The target is type III pantothenate kinase from Bacteroidota.

Target sequence: MNLVIDIGNTRVKLALFEKEIMVAFAQNEELTIGWLEDFINTYVNGTSSFTTIISSVAEEPDSIVKWLETQGKVIHLSQNIKVPLDIQYKSPETLGSDRLAGAVAAWNHYGPGNILVFQAGSCLTHEFLSKEGGFMGGAISPGMGMRFKSLHTFTSRLPLISHQEIRLLTGRTTEESILSGVINGMAAEIDGTINCYRDKYVELKVILTGGDLNYFDKRLKNSIFAHPNLVLDGLNLILRFNESIP

Starting nanobody sequence: EVQLVESGGGVVQPGGSLRLSCAASGFTMGFHSMYWYRQAAGIERELIASITMLGNTGYADSVKGRFTISRDNSENTMYLQMNSLRAEDTGLYYCVKPNPYYGADPDPDSNKHWGQGTLVTVSS

Structure prediction before any mutation:
């Protein structure tokens, strides 16, 4: 059994893996020792040891990390480690762990081959993997929530809009104009980027993941593979790879 | 120490078959992507087959349908089954293991590990 902990900006995700297969999943706004113990006790018999990988965009909770260290080996993705993916990105030291983990999962589940991964979360990112070079890089732009917040924050009169369905291209109210501009605009951005990569790379597979996946998976004109929680699969593969190193 | 030892090359007539082997030591092959490259005289090395950690495979268009990459994790060995060989398949065939880092200070030995190569000659 392997435990995967992904501490993001707004959500904490827990997963248990048996080899490459996710056998349990949970998420919450905050990581607490009680929640973690309840999750583990539900799925892991009390005498079994387990290895943990932690990926965090924020400080890791000291007491929880120390508790995990009493339960088995703990791997911190914020440390310098080897990964089961060829990396040609020129600034790997600043590469976000979610982008890396998503790329690792995409390569190993959908590759080998030319692969484009979109992660729709706090940011909208993409990661390009070439069949010859592995992870080449990508792009970062604001995610859906950030776009809504920026329109409110940096203008005098635009309201803060929460996520909701929009079916019209032409908004007939200010709210509809914001919804269309953000949601349809992001869909157009994703499709336009896919078209650019397909012009250059044959047999391209496109993966869509992230917390906002469901807002876009049916809006795109391009065929895509929807893979919720791709990052968790990637973190497990990195964990298993590092267990194989003496 | 990481070692990759190719074998199984030789001389074969067009339409023939060969099976290449890559025996690995110093690491567990099943946790890595592994590659076959080939190099014809005067040409840059060409990626021809790949296998991922999860066992998925990919091929260059020039060999698709004729070559099959496989791996036996219990023997720590990778194979390339080459069928319907053509004169264009003549070259030196290399087993390759990537070894990338995540982080600021990559290991100086993080370059790809290449075997010595095994020669395949397809001639009538």
């Amino acid at each position: 059994m392997n435990l995967v902990i992904d501490i993001g900006n707004t959500r904490v995700k827990l997963a248990l893996f048996e080899k490459e297969i996710m056998v349990a999943f949970a998420q919450n706004e905050e990581l607490t020792i009680g929640w973690l113990e309840d999750f583990i006790n539900t799925y892991v018999n009390g005498t079994s040891s387990f290895t943990t990988i932690i990926s965090s965009v924020a400080e890791e909770p000291d007491s929880i990390v120390k508790w995990l260290e009493t339960q088995g080996k703990v791997i911190h993705l914020s440390q310098n480690i080897k990964v089961p993916l060829d990396i040609q990105y020129k600034s790997p030291e600043t590469l976000g762990s979610d982008r890396l983990a998503g790329a690792v999962a995409a390569w190993n589940h959908y590759g080998p081959g030319n692969i484009l991964v979109f992660q729709a979360g706090s940011c909208l990112t993409h990661e390009f993997l070439s069949k010859e070079g592995g992870f080449m890089g990508g792009a970062i732009s604001p995610g859906m929530g950030m776009r809504f917040k920026s329109l409110h924050t940096f203008t005098s009169r635009l309201p803060l809009i929460s996520h909701q369905e929009i079916r019209l291209l032409t908004g007939r109210t200010t709210e509809e104009s914001i919804l269309s501009g953000v949601i349809n605009g992001m869909a157009a951005e994703i499709d336009g980027t896919i078209n650019c990569y397909r012009d250059k790379y044959v047999e391209l597979k496109v993966i869509l993941t992230g917390g906002d996946l469901n807002y876009f998976d049916k809006r795109l004109k391009n065929s895509i593979f929807a893979h919720p929680n791709l990052v968790l699969d990637g973190l497990n593969l990195i964990l298993r790879f590092n267990e194989s190193i003496p | 120490e990481v070692q990759l030892v190719e074998s199984g090359g030789g001389v074969v007539q067009p339409g023939g078959s060969l099976r290449l082997s890559c025996a690995a030591s110093g690491f567990t092959m099943g946790f890595h992507s592994m590659y076959w490259y080939r190099q014809a005289a005067g040409i840059e090395r060409e990626l021809i087959a790949s296998i991922t950690m999860l066992g998925n495979t990919g091929y260059a268009d020039s060999v698709k349908g004729r070559f099959t990459i496989s791996r036996d994790n219990s023997e720590n060995t990778m194979y390339l089954q080459m069928n319907s060989l053509r004169a264009e398949d003549t070259g030196l065939y290399y087993c390759v293991k990537p070894n990338p880092y995540y982080g600021a200070d990559p290991d100086p030995d993080s370059n790809k590990h290449w075997g010595q190569g095994t020669l395949v000659t397809v001639s009538s």

All structures and effects described here come from computational prediction, not from measurement.

## Round 1

What do p.Leu54His, p.Asn56Val and p.Gly58Val do together in the binder's CDR2?

Predicted binding is far weaker, so the starting sequence remains the working design. Binder Leu54 originally rests against target Glu20, Asn108, His109 and Leu237, Asn56 hydrogen-bonds to the backbone of target Asn108 and His109, and Gly58 grazes target Pro112. Valine cannot make asparagine's side-chain hydrogen bonds, and histidine is more polar than leucine. Either could matter, but the variant cannot be placed reliably on the target.

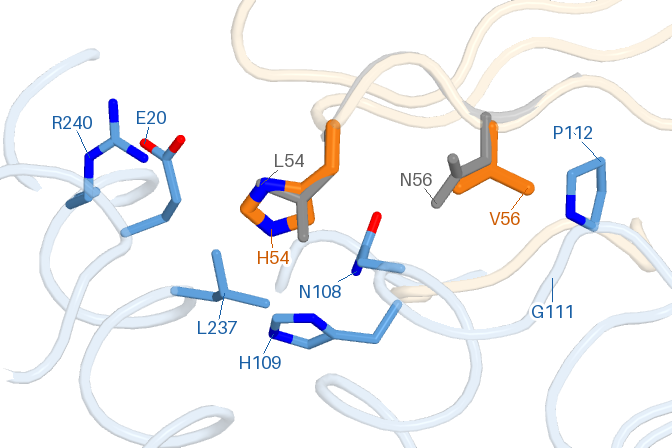
Mutations p.Leu54His and p.Asn56Val overlaid on the earlier pose, with old side chains gray, new ones orange, and target residues including Asn108, His109 and Leu237 blue. In every panel, a dashed line is a polar contact in that particular model; the description keeps to bonds found in a majority of the models.

## Round 2

How does p.Leu54Val fare alongside the CDR3 mutations p.Pro100Tyr and p.Tyr101Leu?

Computed binding goes down sharply. Beyond shortening Leu54, these mutations replace Pro100, which lies against target Leu85, Asp86 and Ile87, and Tyr101, which leans on target Lys82. Exchanging a rigid proline for a bulky tyrosine might reshape the loop, though with no dependable model of the complex, the cause stays open.

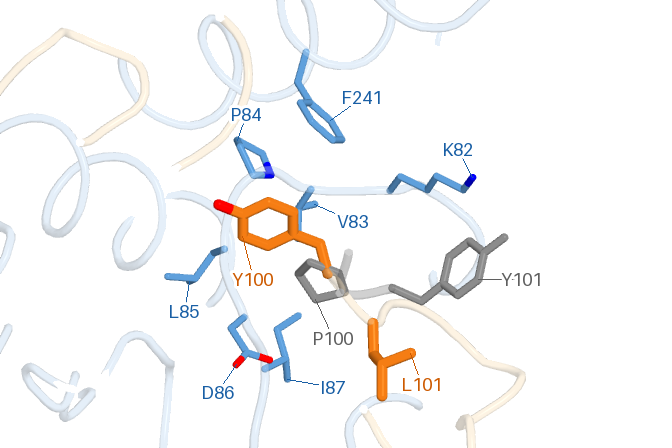
Mutations p.Pro100Tyr and p.Tyr101Leu with target Lys82 through Ile87 and Phe241.

## Round 3

What follows from p.Tyr101Thr alone?

The predicted effect is negative. Where tyrosine packs against target Lys82, threonine hydrogen-bonds to it and touches target Asn80. Among other shifts, binder Ser33 and Thr52 lose contact with target Trp107. New polar contacts apparently do not make up for losing the large ring and disturbing the wider fit.

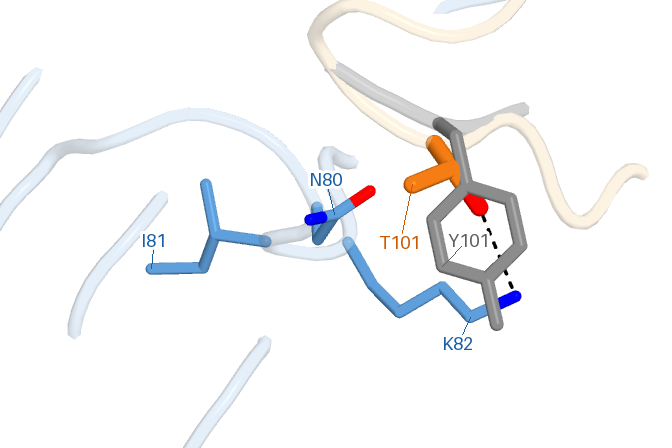
Mutation p.Tyr101Thr beside target Asn80, Ile81 and Lys82.

## Round 4

What happens when p.Gly103Ile adds a side chain in CDR3?

It is predicted to impair binding. Glycine only brushes target Asn80, Pro92 and Glu93, whereas isoleucine settles against Pro92. However, binder Tyr102 loses its backbone hydrogen bond with target Ile81, and binder Pro100 moves from target Leu85 and Asp86 to Phe241. Glycine may permit a loop shape that larger residues disfavor.

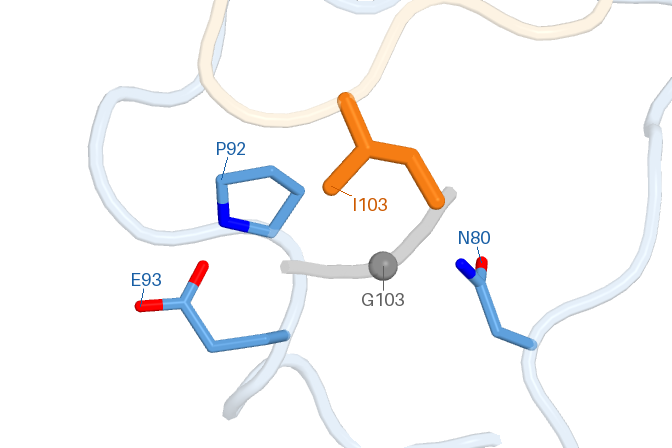
Mutation p.Gly103Ile near target Asn80, Pro92 and Glu93, with the old binder overlaid on the new pose.

## Round 5

What does p.Leu54Val do by itself?

Computed binding goes down. Valine keeps this CDR2 position against target Asn108 and His109 but no longer reaches Glu20 or Leu237. Both side chains are hydrophobic, so leucine's extra length is the likely advantage. The drop is smaller than in round 2, suggesting that the CDR3 mutations added to that loss.

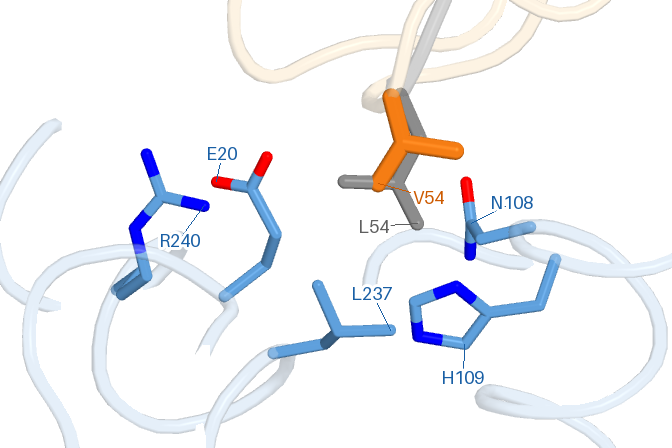
Mutation p.Leu54Val among target Glu20, Asn108, His109 and Leu237.

## Round 6

How does the design respond to p.Tyr101Gln, p.Gly103Val and p.Asp107Gly in CDR3?

Predicted binding is weaker. Position 101 trades target Lys82 for Ile87 and a backbone hydrogen bond with Val83. Binder Val103 meets target Ile81 and Leu100, taking over the backbone bond to Ile81 from binder Tyr102. Position 107 has no lasting contact either way. As in round 4, the loop seems to shift when Gly103 is replaced, although no mutation is isolated here.

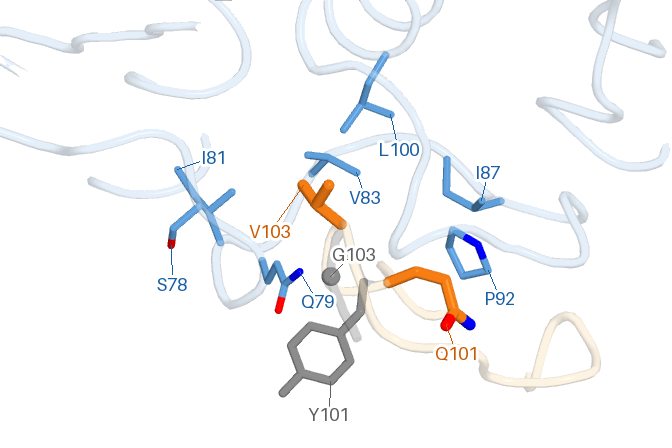
Mutations p.Tyr101Gln and p.Gly103Val with target Ile81, Val83, Ile87 and Leu100.

## Round 7

What comes of pairing p.Phe31Met in CDR1 with p.Asn99Val in CDR3?

The pair is predicted to impair binding. Methionine covers target Arg240, Phe241 and Ser244, just as phenylalanine does. Valine gives up asparagine's contact with target Lys82 and only skims Leu85 and Asp86, where binder Pro100 also loses its packing. That hints at a CDR3 disturbance, without ruling out a cost from methionine.

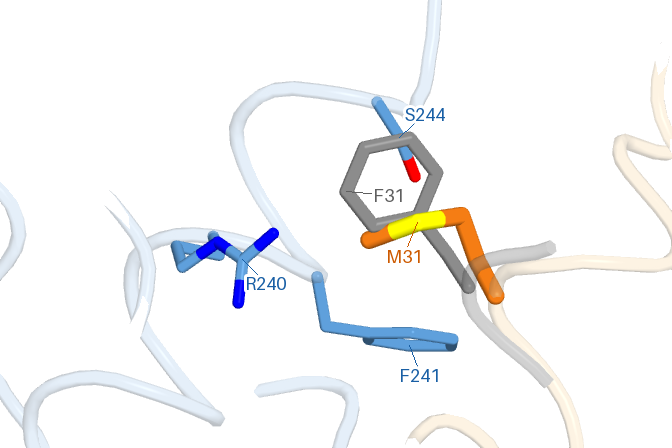
Mutation p.Phe31Met facing target Arg240, Phe241 and Ser244.

## Round 8

What results from p.Phe31Ile, p.Thr52Ile and p.Ala104Gly, one in each CDR?

Computed binding goes up, and this becomes the working design. Binder Ile31 keeps target Phe241 and Ser244 but releases Arg240. Ile52 forfeits threonine's hydrogen bond to the backbone of target Asn108, retains packing against Trp107, Asn108 and Pro112, and adds Gly111, whose backbone now also bonds to binder Asn56. Position 104 stays peripheral. A nonpolar residue at 52 plausibly suits the target's tryptophan and proline rings, but the credit belongs to the whole set.

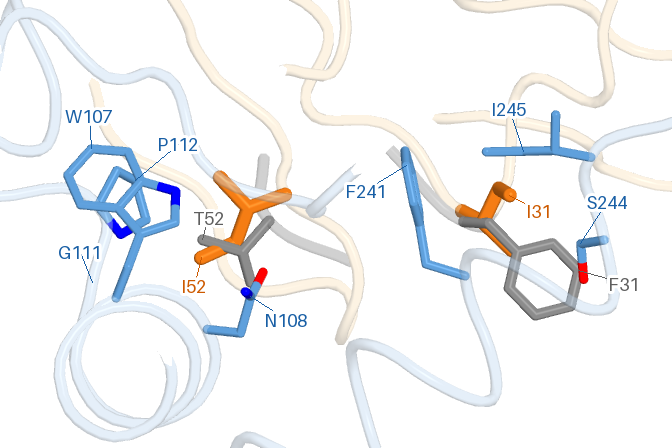
Mutations p.Thr52Ile and p.Phe31Ile with target Trp107, Gly111, Pro112, Phe241 and Ser244.

## Round 9

What is the effect of p.Ile52Phe in CDR2 with p.Tyr102Phe in CDR3?

The predicted effect is strongly negative. Binder Phe52 loses target Asn108, and nearby Leu54 loses target Leu237. Without its hydroxyl, position 102 cannot hydrogen-bond to the backbone of target Leu95, and its ring slides from target Ser78, Ile81 and Val83 toward Pro92 and Leu95. Excess bulk at 52, a missing polar anchor at 102, or both could be responsible.

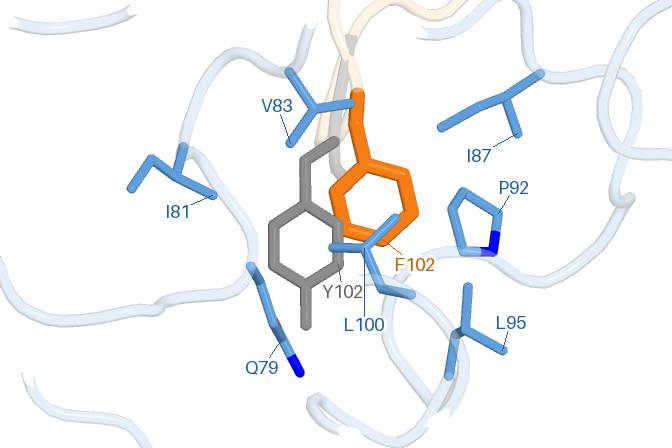
Mutation p.Tyr102Phe amid target Gln79, Ile81, Pro92, Leu95 and Leu100.

## Round 10

What if p.Gly103Glu puts a charge into CDR3?

Predicted binding is weaker. Glutamate, like glycine, makes only glancing contact with target Pro92, and it forms no salt bridge. Meanwhile binder Tyr102 comes away from target Ser78, Ile81 and Leu100. Isoleucine, valine and glutamate at 103 all coincide with a disturbed Tyr102, which suggests that glycine's small size or flexibility helps seat its neighbor.

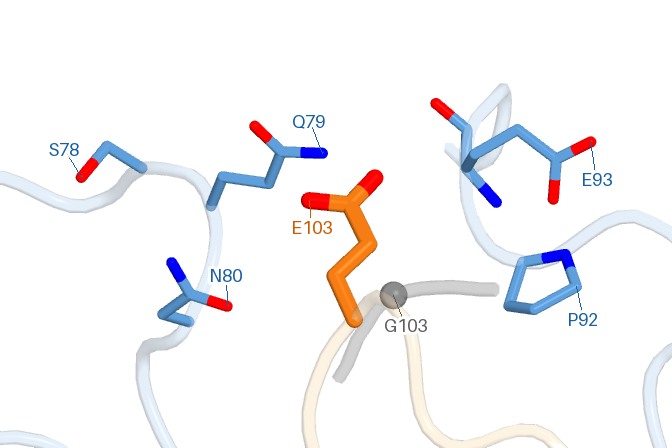
Mutation p.Gly103Glu near target Gln79, Pro92 and Glu93.

## Round 11

How does p.Pro100Asn in CDR3 compare with the working design?

It is predicted to improve binding and is carried forward. Proline by now touches target Lys82 and Phe241. Asparagine keeps only Phe241, while Lys82 forms a salt bridge with binder Asp107. Removing proline's ring may let the loop relax, so the benefit could be indirect.

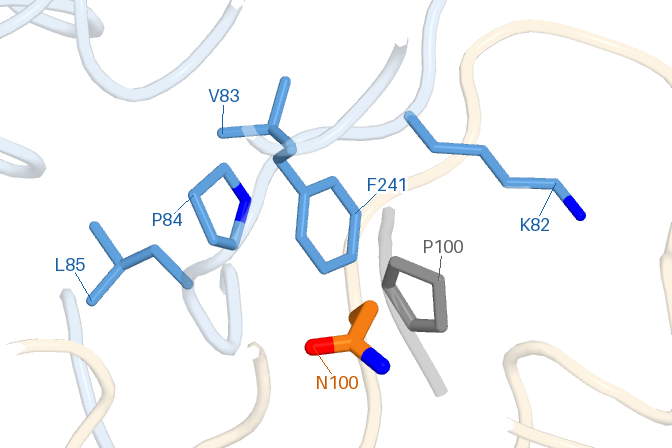
Mutation p.Pro100Asn with target Lys82, Val83 and Phe241.

## Round 12

What does p.Tyr101Thr do now that it sits beside Asn100?

Computed binding goes down, as in round 3. Tyrosine here only lightly touches target Ile81, Lys82, Val83, Leu85 and Ile87, and threonine just grazes Ile81 and Ile87. Binder Asn100 and Ser110 even gain hydrogen bonds to the target, so the contacts do not explain the decline.

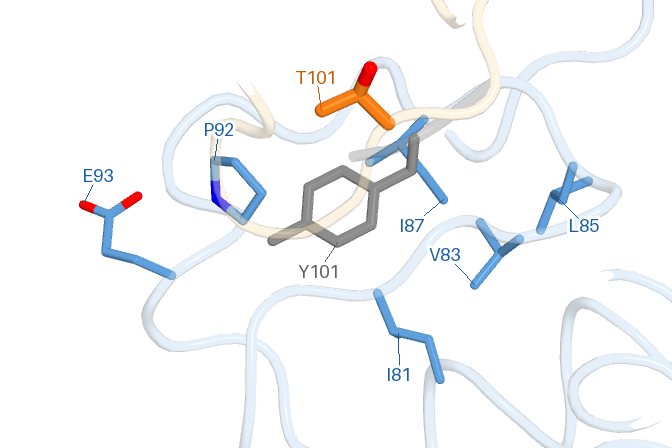
Mutation p.Tyr101Thr near target Ile81, Val83, Leu85 and Ile87.

## Round 13

Where do p.Tyr35Arg, p.Gly58Ala and p.Gly104Ala, spread across the three CDRs, leave the design?

Predicted binding is essentially unchanged, and the mutations are not kept. Binder Tyr35 skims target Trp107, whereas arginine forms a salt bridge with target Asp86 and a hydrogen bond to the backbone of Glu132. Binder Ala58 sits more firmly against target Pro112, and position 104 keeps its backbone bond to target Asn80. The loss of binder Lys64's salt bridge with target Glu203 may offset the gains.

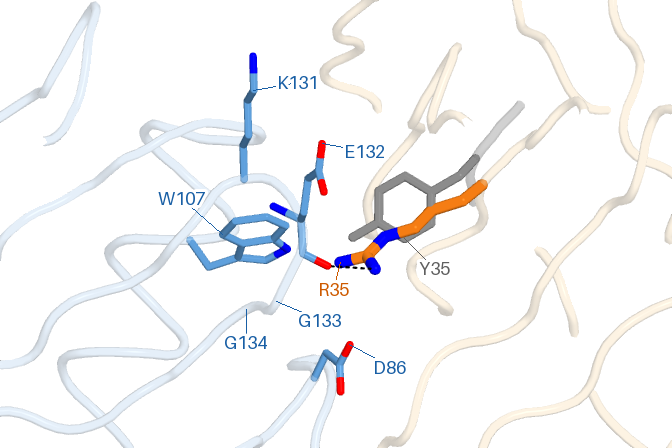
Mutation p.Tyr35Arg with target Asp86, Trp107 and Glu132.

## Round 14

What happens with smaller side chains in CDR2 and CDR3, through p.Ile52Val and p.Asn100Ala?

Predicted binding is stronger, and both enter the working design. Valine lets go of target Gly111 but holds Trp107, Asn108 and Pro112, while binder Met53 and Asn56 gain hydrogen bonds to Asn108. Alanine retains target Phe241 and adds a backbone hydrogen bond with target Val83. Less bulk may let both loops settle closer, though the two contributions cannot be separated.

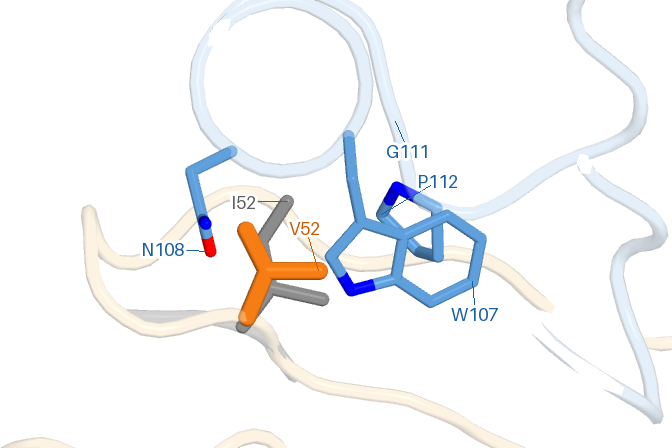
Mutation p.Ile52Val against target Trp107, Asn108, Gly111 and Pro112.

## What the predictions favor

The round 14 design is the best overall, with far stronger predicted binding than the start. It carries p.Phe31Ile, p.Thr52Val, p.Pro100Ala and p.Ala104Gly.

Final sequence: EVQLVESGGGVVQPGGSLRLSCAASGFTMGIHSMYWYRQAAGIERELIASIVMLGNTGYADSVKGRFTISRDNSENTMYLQMNSLRAEDTGLYYCVKPNAYYGGDPDPDSNKHWGQGTLVTVSS

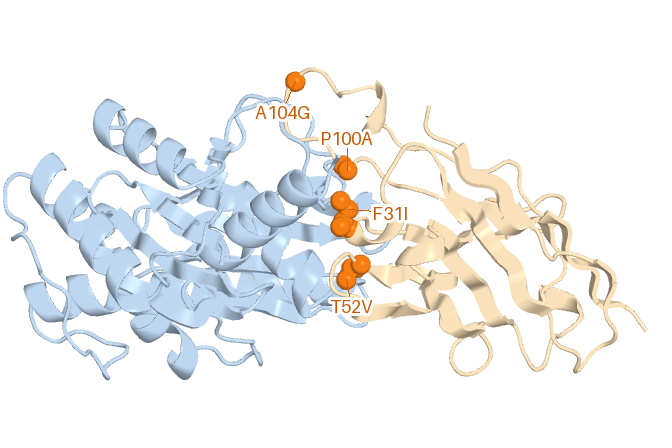
The final complex, with the target pale blue, the binder pale orange and side chains that differ from the start as orange spheres.

In the binder's CDR3, the predictions favor tyrosine at 102, its ring among target Leu77, Ile81, Val83, Ile87 and Leu100 and its hydroxyl bonded to the Leu95 backbone. They favor keeping Tyr101 and Gly103 on either side, with alanine or asparagine at 100 against target Phe241.

In CDR2, the preferred designs have valine or isoleucine at 52 against target Trp107 and Pro112, binder Met53 and Leu54 reaching target Leu237, and binder Asn56 hydrogen-bonding to the target backbone. In CDR1, hydrophobic Ile31 and the ring of His32 cover target Phe241.

The predictions argue against shortening Leu54 or replacing Tyr101 or Gly103. Aromatic residues at 52 or 100 and loss of the Tyr102 hydroxyl also look unfavorable, although these appear only in combinations. Added contacts alone do not ensure stronger predicted binding, particularly when they displace existing ones.